Fitting a nanobody to the ribonuclease VapC

This site on the bacterial ribonuclease VapC poses a mixed chemical problem. Its helices and loops place nonpolar side chains beside charged ones and exposed backbone. A binder has to cover the greasy surface without stripping water from polar groups and leaving them unpaired.

The target sequence is: MITAVDSSVLLDVFLPDPDHGPASAAALRRCLAEGSLIACDVVWAEVAPRFPSEDLVRRAMGELGVAFVAQDEETALLAGSAWRAYRRAGGRRERLVPGFLVGAHARLRADRLLTRDRGFYRRWFRGLRLVEPTP

The starting nanobody is: QVQLVETGGGLVQPGGSLKLSCAASGSISRFLFMGWYRQAPGKQRELVATMFNFGSSHSEDSVKGRFTISRDNAKNTVYLQMNSLKPEDTAVYYCNADDGGGGQEEYWGQGTQVTVSS

Folding the sequences together gives this model.
Amino acid sequence: MITAVDSSVLLDVFLPDPDHGPASAAALRRCLAEGSLIACDVVWAEVAPRFPSEDLVRRAMGELGVAFVAQDEETALLAGSAWRAYRRAGGRRERLVPGFLVGAHARLRADRLLTRDRGFYRRWFRGLRLVEPTP
Amino acid sequence: QVQLVETGGGLVQPGGSLKLSCAASGSISRFLFMGWYRQAPGKQRELVATMFNFGSSHSEDSVKGRFTISRDNAKNTVYLQMNSLKPEDTAVYYCNADDGGGGQEEYWGQGTQVTVSS
Repeated sequence: MITAVDSSVLLDVFLPDPDHGPASAAALRRCLAEGSLIACDVVWAEVAPRFPSEDLVRRAMGELGVAFVAQDEETALLAGSAWRAYRRAGGRRERLVPGFLVGAHARLRADRLLTRDRGFYRRWFRGLRLVEPTP
Repeated sequence: QVQLVETGGGLVQPGGSLKLSCAASGSISRFLFMGWYRQAPGKQRELVATMFNFGSSHSEDSVKGRFTISRDNAKNTVYLQMNSLKPEDTAVYYCNADDGGGGQEEYWGQGTQVTVSS
């Protein structure tokens, strides 16, 4: 089973968040034990600034078992379709919210998405299986 | 303000062992990682081993299999067990901690000398 992970769960670990960190770390370990973990370029870019060097972010992601899997044309165009639906529904953002790229990547390249932000992905990516950290 | 103090350095023969300690003045659970760097005379400081807050650790290739990082949260202490020491391991060893601020709030100890010599 391929699990995509978003920045919400990874940042819980990397901040670290004293309330959410343990649950998110446990969810990452469980999802890795059930198969593999992946994260797209947007997620890697969002978490990298927590580290003082590129080598340390590579080591941390490697030890967590999170593989880098890039966006491609299909994932970009699906993100654009979800963004169009958001704008047609009255969305006021002037620029694409990165969550559309993350959701589209998970929808096309994984079996499920590990996130703490289920509302956004449930709203804009129907059919995407969601998993959340549990206390 | 957290302070880090290294102890356990010294003179040791090749093939010998040392255990370094890094005691923090406050809780180490607040850090994203703690680790050990070393700096030999005339060389740049290099990473040796890292302990991440998610329970995993990493030892660099130059010391893999010989050095092990561990921690004791109750004592707010991180350790570096160094085995099969070689003359090229001679350096000042520094403890480091980072709170996930991208290097803007890094904490460093004063260092402890390790000398591997006959």

Numbering runs sequentially along each chain, without an antibody scheme. The binder's first two recognition loops, CDR1 and CDR2, cover the nonpolar surface, while CDR3 reaches target Arg50. Each design changes the incumbent, the best binder so far. All structures and shifts in binding are computed, and none has been confirmed by measurement.

Q: Is Gly100Ser in CDR3 affinity-enhancing, affinity-reducing or neutral?

A: It is predicted to reduce affinity. The glycine backbone hydrogen-bonds to target Arg50, whereas serine bonds to that arginine's backbone. Elsewhere, binder Asn53 loses its bond to target Val13 and binder Ser56 leaves target Glu63, which may explain the cost.

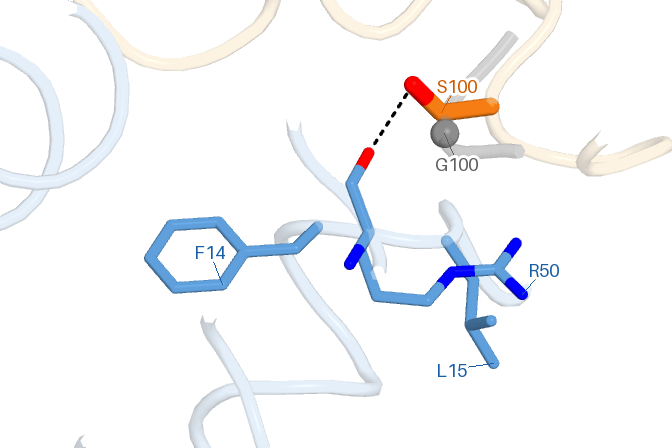
Gly100Ser is shown with the old residue in gray, the new in orange, and target Phe14, Leu15 and Arg50 in blue. The close-ups each come from a single predicted structure, whose polar contacts are dashed; the description keeps to bonds found in a majority of the models.

Q: Good or bad for binding: Gly102Ser in CDR3?

A: Very bad, the prediction says. Gly102 makes a backbone-to-backbone hydrogen bond with target Arg50, and the variant cannot be placed reliably. The loop may need a shape that glycine adopts more easily.

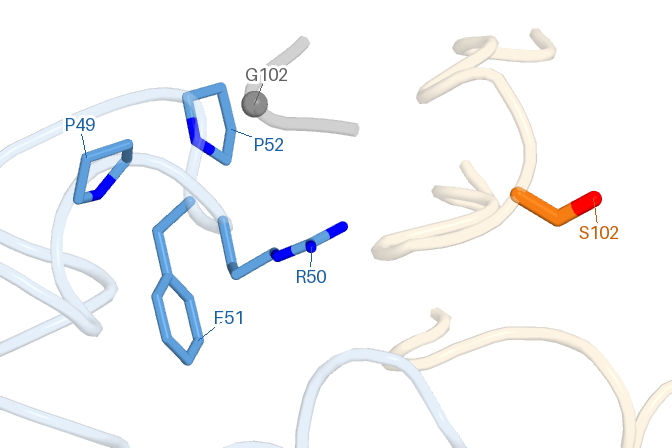
Gly102Ser is laid onto the earlier design's pose, beside target Pro49, Arg50, Phe51 and Pro52.

Q: True or false: Gly103Ser, next along the loop, would favor binding.

A: False; it is expected to disfavor binding strongly. Gly103 only grazes target Pro52, yet serine leaves the binding geometry uncertain. So slight a contact does not explain the loss.

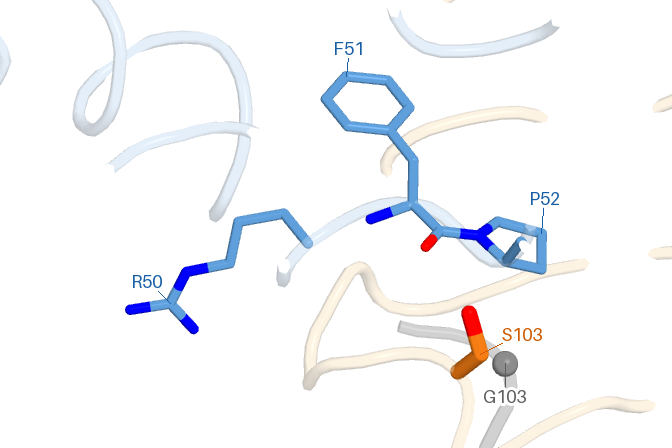
Gly103Ser is shown with target Arg50, Phe51 and Pro52.

Q: How does Asp98Phe in CDR3 classify: enhancing, reducing or neutral?

A: It enhances predicted affinity and gives a new incumbent. Aspartate hardly reaches target Arg50 and Pro52, while phenylalanine rests against target Phe51 and Pro52, whose rings plausibly suit a nonpolar partner. Hydrogen bonds also appear from binder Thr50 to target Arg59, and from binder Gly101 to target Leu15 and Arg50.

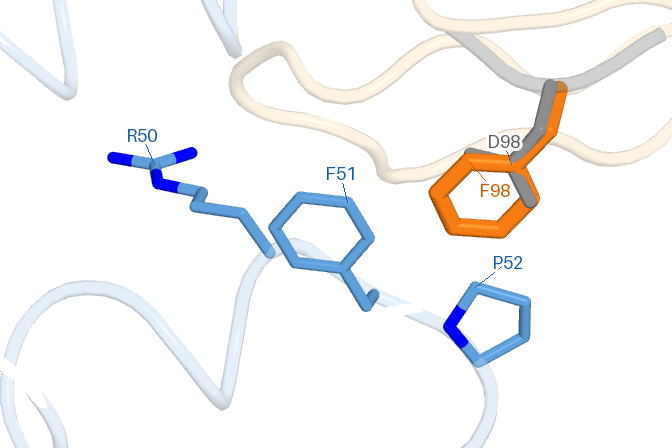
Asp98Phe is shown with target Arg50, Phe51 and Pro52.

Q: With binder Phe98 in place, is Gly100Ser good or bad for binding?

A: Good, as computed, and it is kept. Serine bonds to the backbone of target Phe14 as well as Leu15, retains glycine's bond to target Arg50 and packs against it. Other bonds come and go. The same change hurt earlier, so Phe98 may position the loop where a small hydroxyl becomes useful.

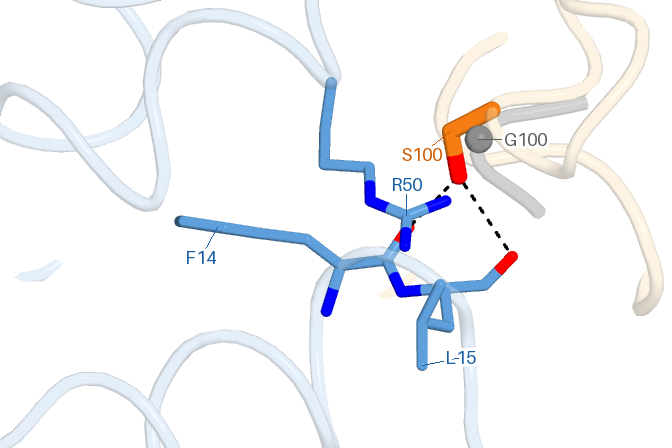
Gly100Ser is shown with target Phe14, Leu15 and Arg50.

Q: True or false: Leu32Trp in CDR1 plus Phe54Trp in CDR2 would favor binding.

A: False; predicted binding falls sharply, with no trustworthy placement. Leu32 normally touches target Phe14 and Phe51, and Phe54 nestles among target Val13, Phe14, Ala60, Glu63 and Leu64. Crowding is plausible, but neither change can be blamed alone.

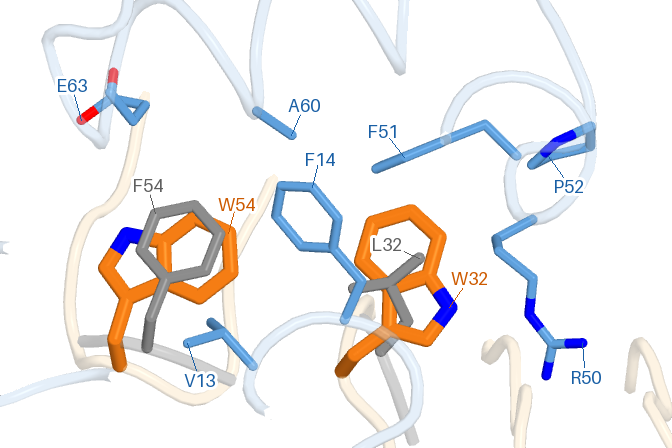
Leu32Trp and Phe54Trp are shown with target Val13, Phe14, Arg50, Phe51, Pro52, Ala60 and Glu63.

Q: Does Ser100Trp enhance affinity, reduce it or leave it alone?

A: It greatly reduces modelled affinity. Tryptophan lies against target Leu11, Phe14, Leu15, Arg50 and Phe51, but serine's hydrogen bonds vanish and binder Phe54 loses target Phe14. Wider contact apparently cannot repay those losses.

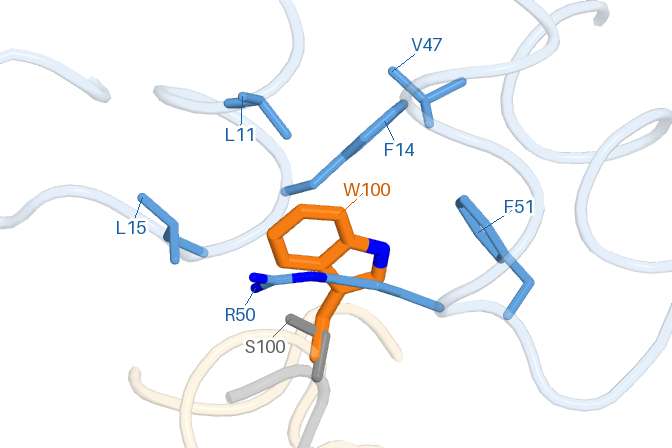
Ser100Trp is shown with target Leu11, Phe14, Leu15, Val47, Arg50 and Phe51.

Q: Good or bad: Gly102Trp with Gln104Trp, both in CDR3?

A: Very bad for predicted binding. Position 102 now has no lasting target contact as either residue. Trp104 keeps glutamine's bond to the backbone of target Pro49 and adds packing there. These contacts leave the drop unexplained.

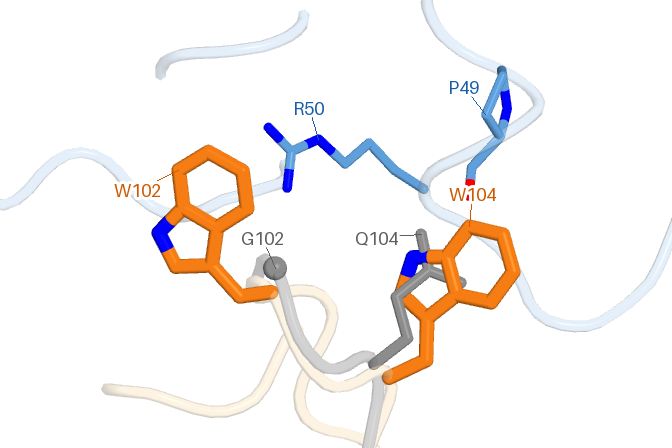
Gly102Trp and Gln104Trp are shown with target Pro49 and Arg50.

Q: True or false: relative to the incumbent, Ser100Glu would favor binding.

A: False; computed binding weakens. Glutamate forms a salt bridge with target Arg50 and touches target Leu15, but gives up serine's bonds to the target backbone. Binder Phe98 also loses target Phe51. Pairing charges seems a poor trade here.

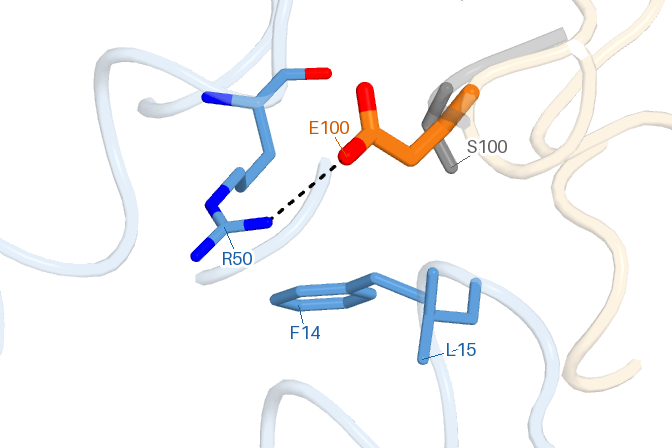
Ser100Glu is shown with target Phe14, Leu15 and Arg50.

Q: Is Phe33Tyr in CDR1 enhancing, reducing or neutral?

A: It is predicted to reduce affinity. Either ring sits on target Pro52 and Leu56, though with tyrosine binder His58 loses its bond to target Glu63. The added hydroxyl may be unwelcome on this nonpolar patch.

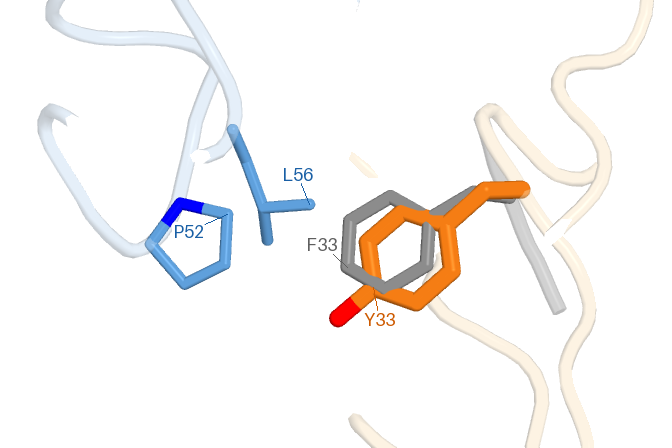
Phe33Tyr is shown with target Pro52 and Leu56.

Q: Good or bad for binding: His58Tyr in CDR2?

A: Neither, by the prediction, so the incumbent stays. Both residues lean on target Arg59. Tyrosine trades histidine's hydrogen bond with target Glu63 for one with that arginine, apparently a roughly even exchange.

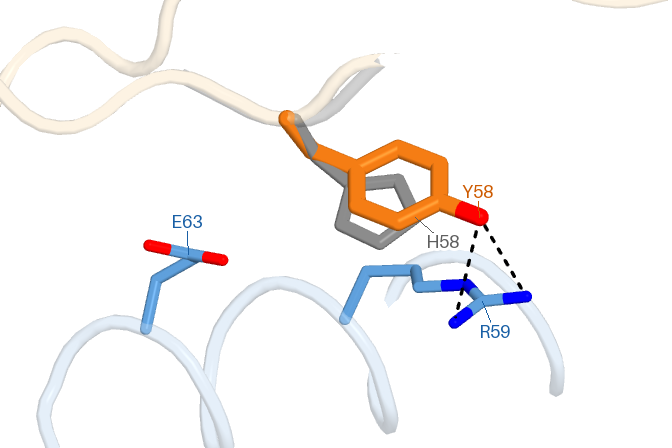
His58Tyr is shown with target Arg59 and Glu63.

Q: True or false: Ser56Gly in CDR2 plus Asp99Glu in CDR3 would favor binding.

A: True in the model, and both carry forward. Position 56 largely withdraws from target Glu63, and neither acid at 99 holds a target contact. Binder Ser100 shifts its bonding from the backbone of target Phe14 and Leu15 to that of Arg50, and binder His58 loses its bond to target Glu63. Nothing here clearly explains the gain or singles out either change.

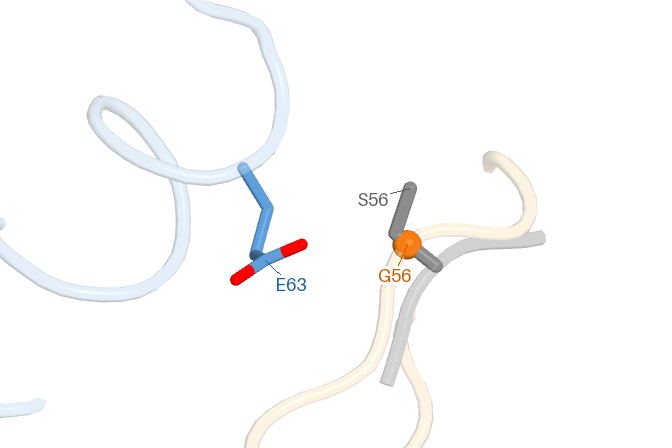
Ser56Gly is shown with target Glu63.

Q: Where does Phe54Pro belong: enhancing, reducing or neutral?

A: It is expected to reduce affinity severely, and no dependable pose emerges. Proline removes the aromatic ring wedged among target Val13, Phe14, Ala60, Glu63 and Leu64, and may also distort CDR2.

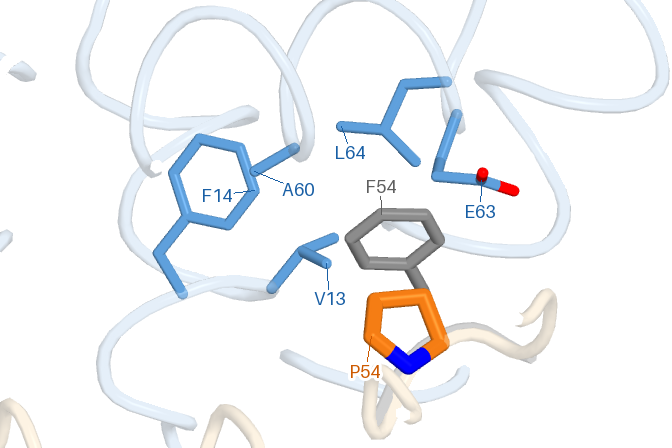
Phe54Pro is shown with target Val13, Phe14, Ala60, Glu63 and Leu64.

Q: Is His58Phe good or bad for binding?

A: Good, by computation, and it joins the incumbent. Histidine by now only rests on target Arg59, while phenylalanine also reaches target Leu56. A nonpolar ring may suit that leucine better than histidine or tyrosine does, although tyrosine was tried in an earlier incumbent.

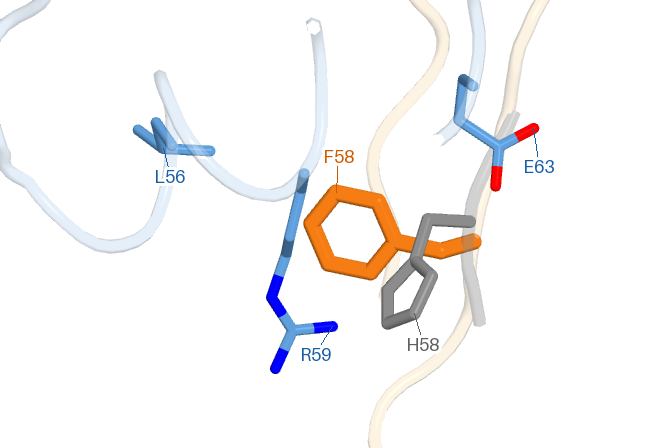
His58Phe is shown with target Leu56, Arg59 and Glu63.

Q: True or false: Gly56His with Gln104Trp would favor binding.

A: False; predicted binding is far weaker. His56 touches target Glu63 and bonds to its backbone. Trp104 keeps the bond to target Pro49 but moves its packing from target Arg50 to Pro52. The contacts offer no clear cause, and although Trp104 appears in another losing pair, it is never tested alone.

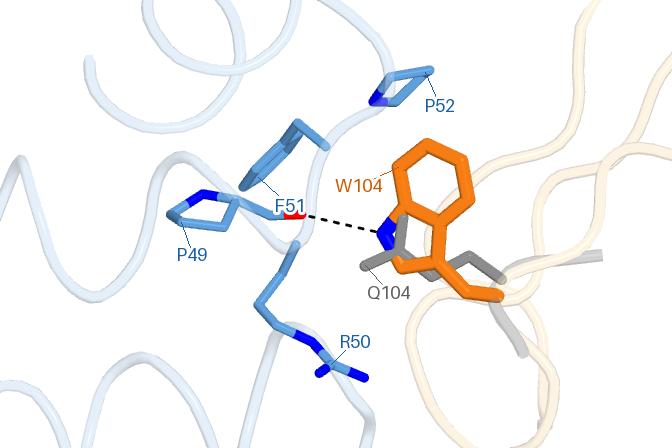
Gln104Trp is shown with target Pro49, Arg50, Phe51 and Pro52.

Q: Is Phe52Leu in CDR2 affinity-enhancing, affinity-reducing or neutral?

A: It reduces computed affinity. Leucine still meets target Ala60 and Glu63 but misses Arg59, even as binder Phe33 gains target Phe51. A broad, flat ring probably spans this stretch of helix better.

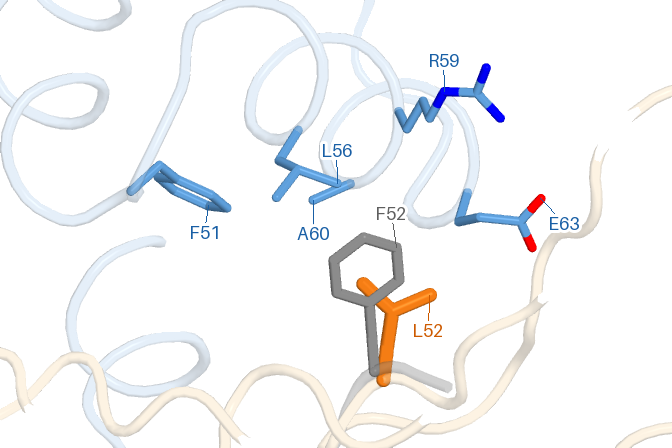
Phe52Leu is shown with target Phe51, Leu56, Arg59, Ala60 and Glu63.

The best design carries Ser56Gly, His58Phe, Asp98Phe, Asp99Glu and Gly100Ser. It is predicted to bind far better than the start, with a confidently modelled interface.

Its sequence is: QVQLVETGGGLVQPGGSLKLSCAASGSISRFLFMGWYRQAPGKQRELVATMFNFGGSFSEDSVKGRFTISRDNAKNTVYLQMNSLKPEDTAVYYCNAFESGGGQEEYWGQGTQVTVSS

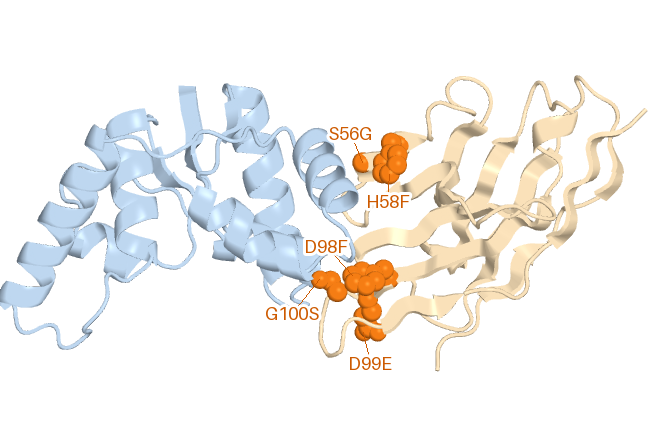
The final complex shows the target in pale blue and the binder in pale orange, with changed side chains as orange spheres.

The predictions favor a nonpolar core in the binder. Leu32 and Phe54 cover the area around target Phe14, Phe33 and Phe98 meet target Pro52, and Phe52 and Phe58 lie against target Arg59. Polar contacts complete the interface: binder Asn53, Gly101 and Gln104 bond to the target backbone, and framework Glu60 pairs with target Arg59. At binder position 100, a small hydrogen-bonding serine is favored once Phe98 is present.

The predictions disfavor tryptophan or glutamate at binder position 100, tyrosine at 33, leucine at 52, proline at 54, and the replacements tried for Gly102 and Gly103. Every design that adds tryptophan fares far worse, though most carry a second change. Overall, they favor phenylalanine on the greasy patches and small residues at the tip of CDR3.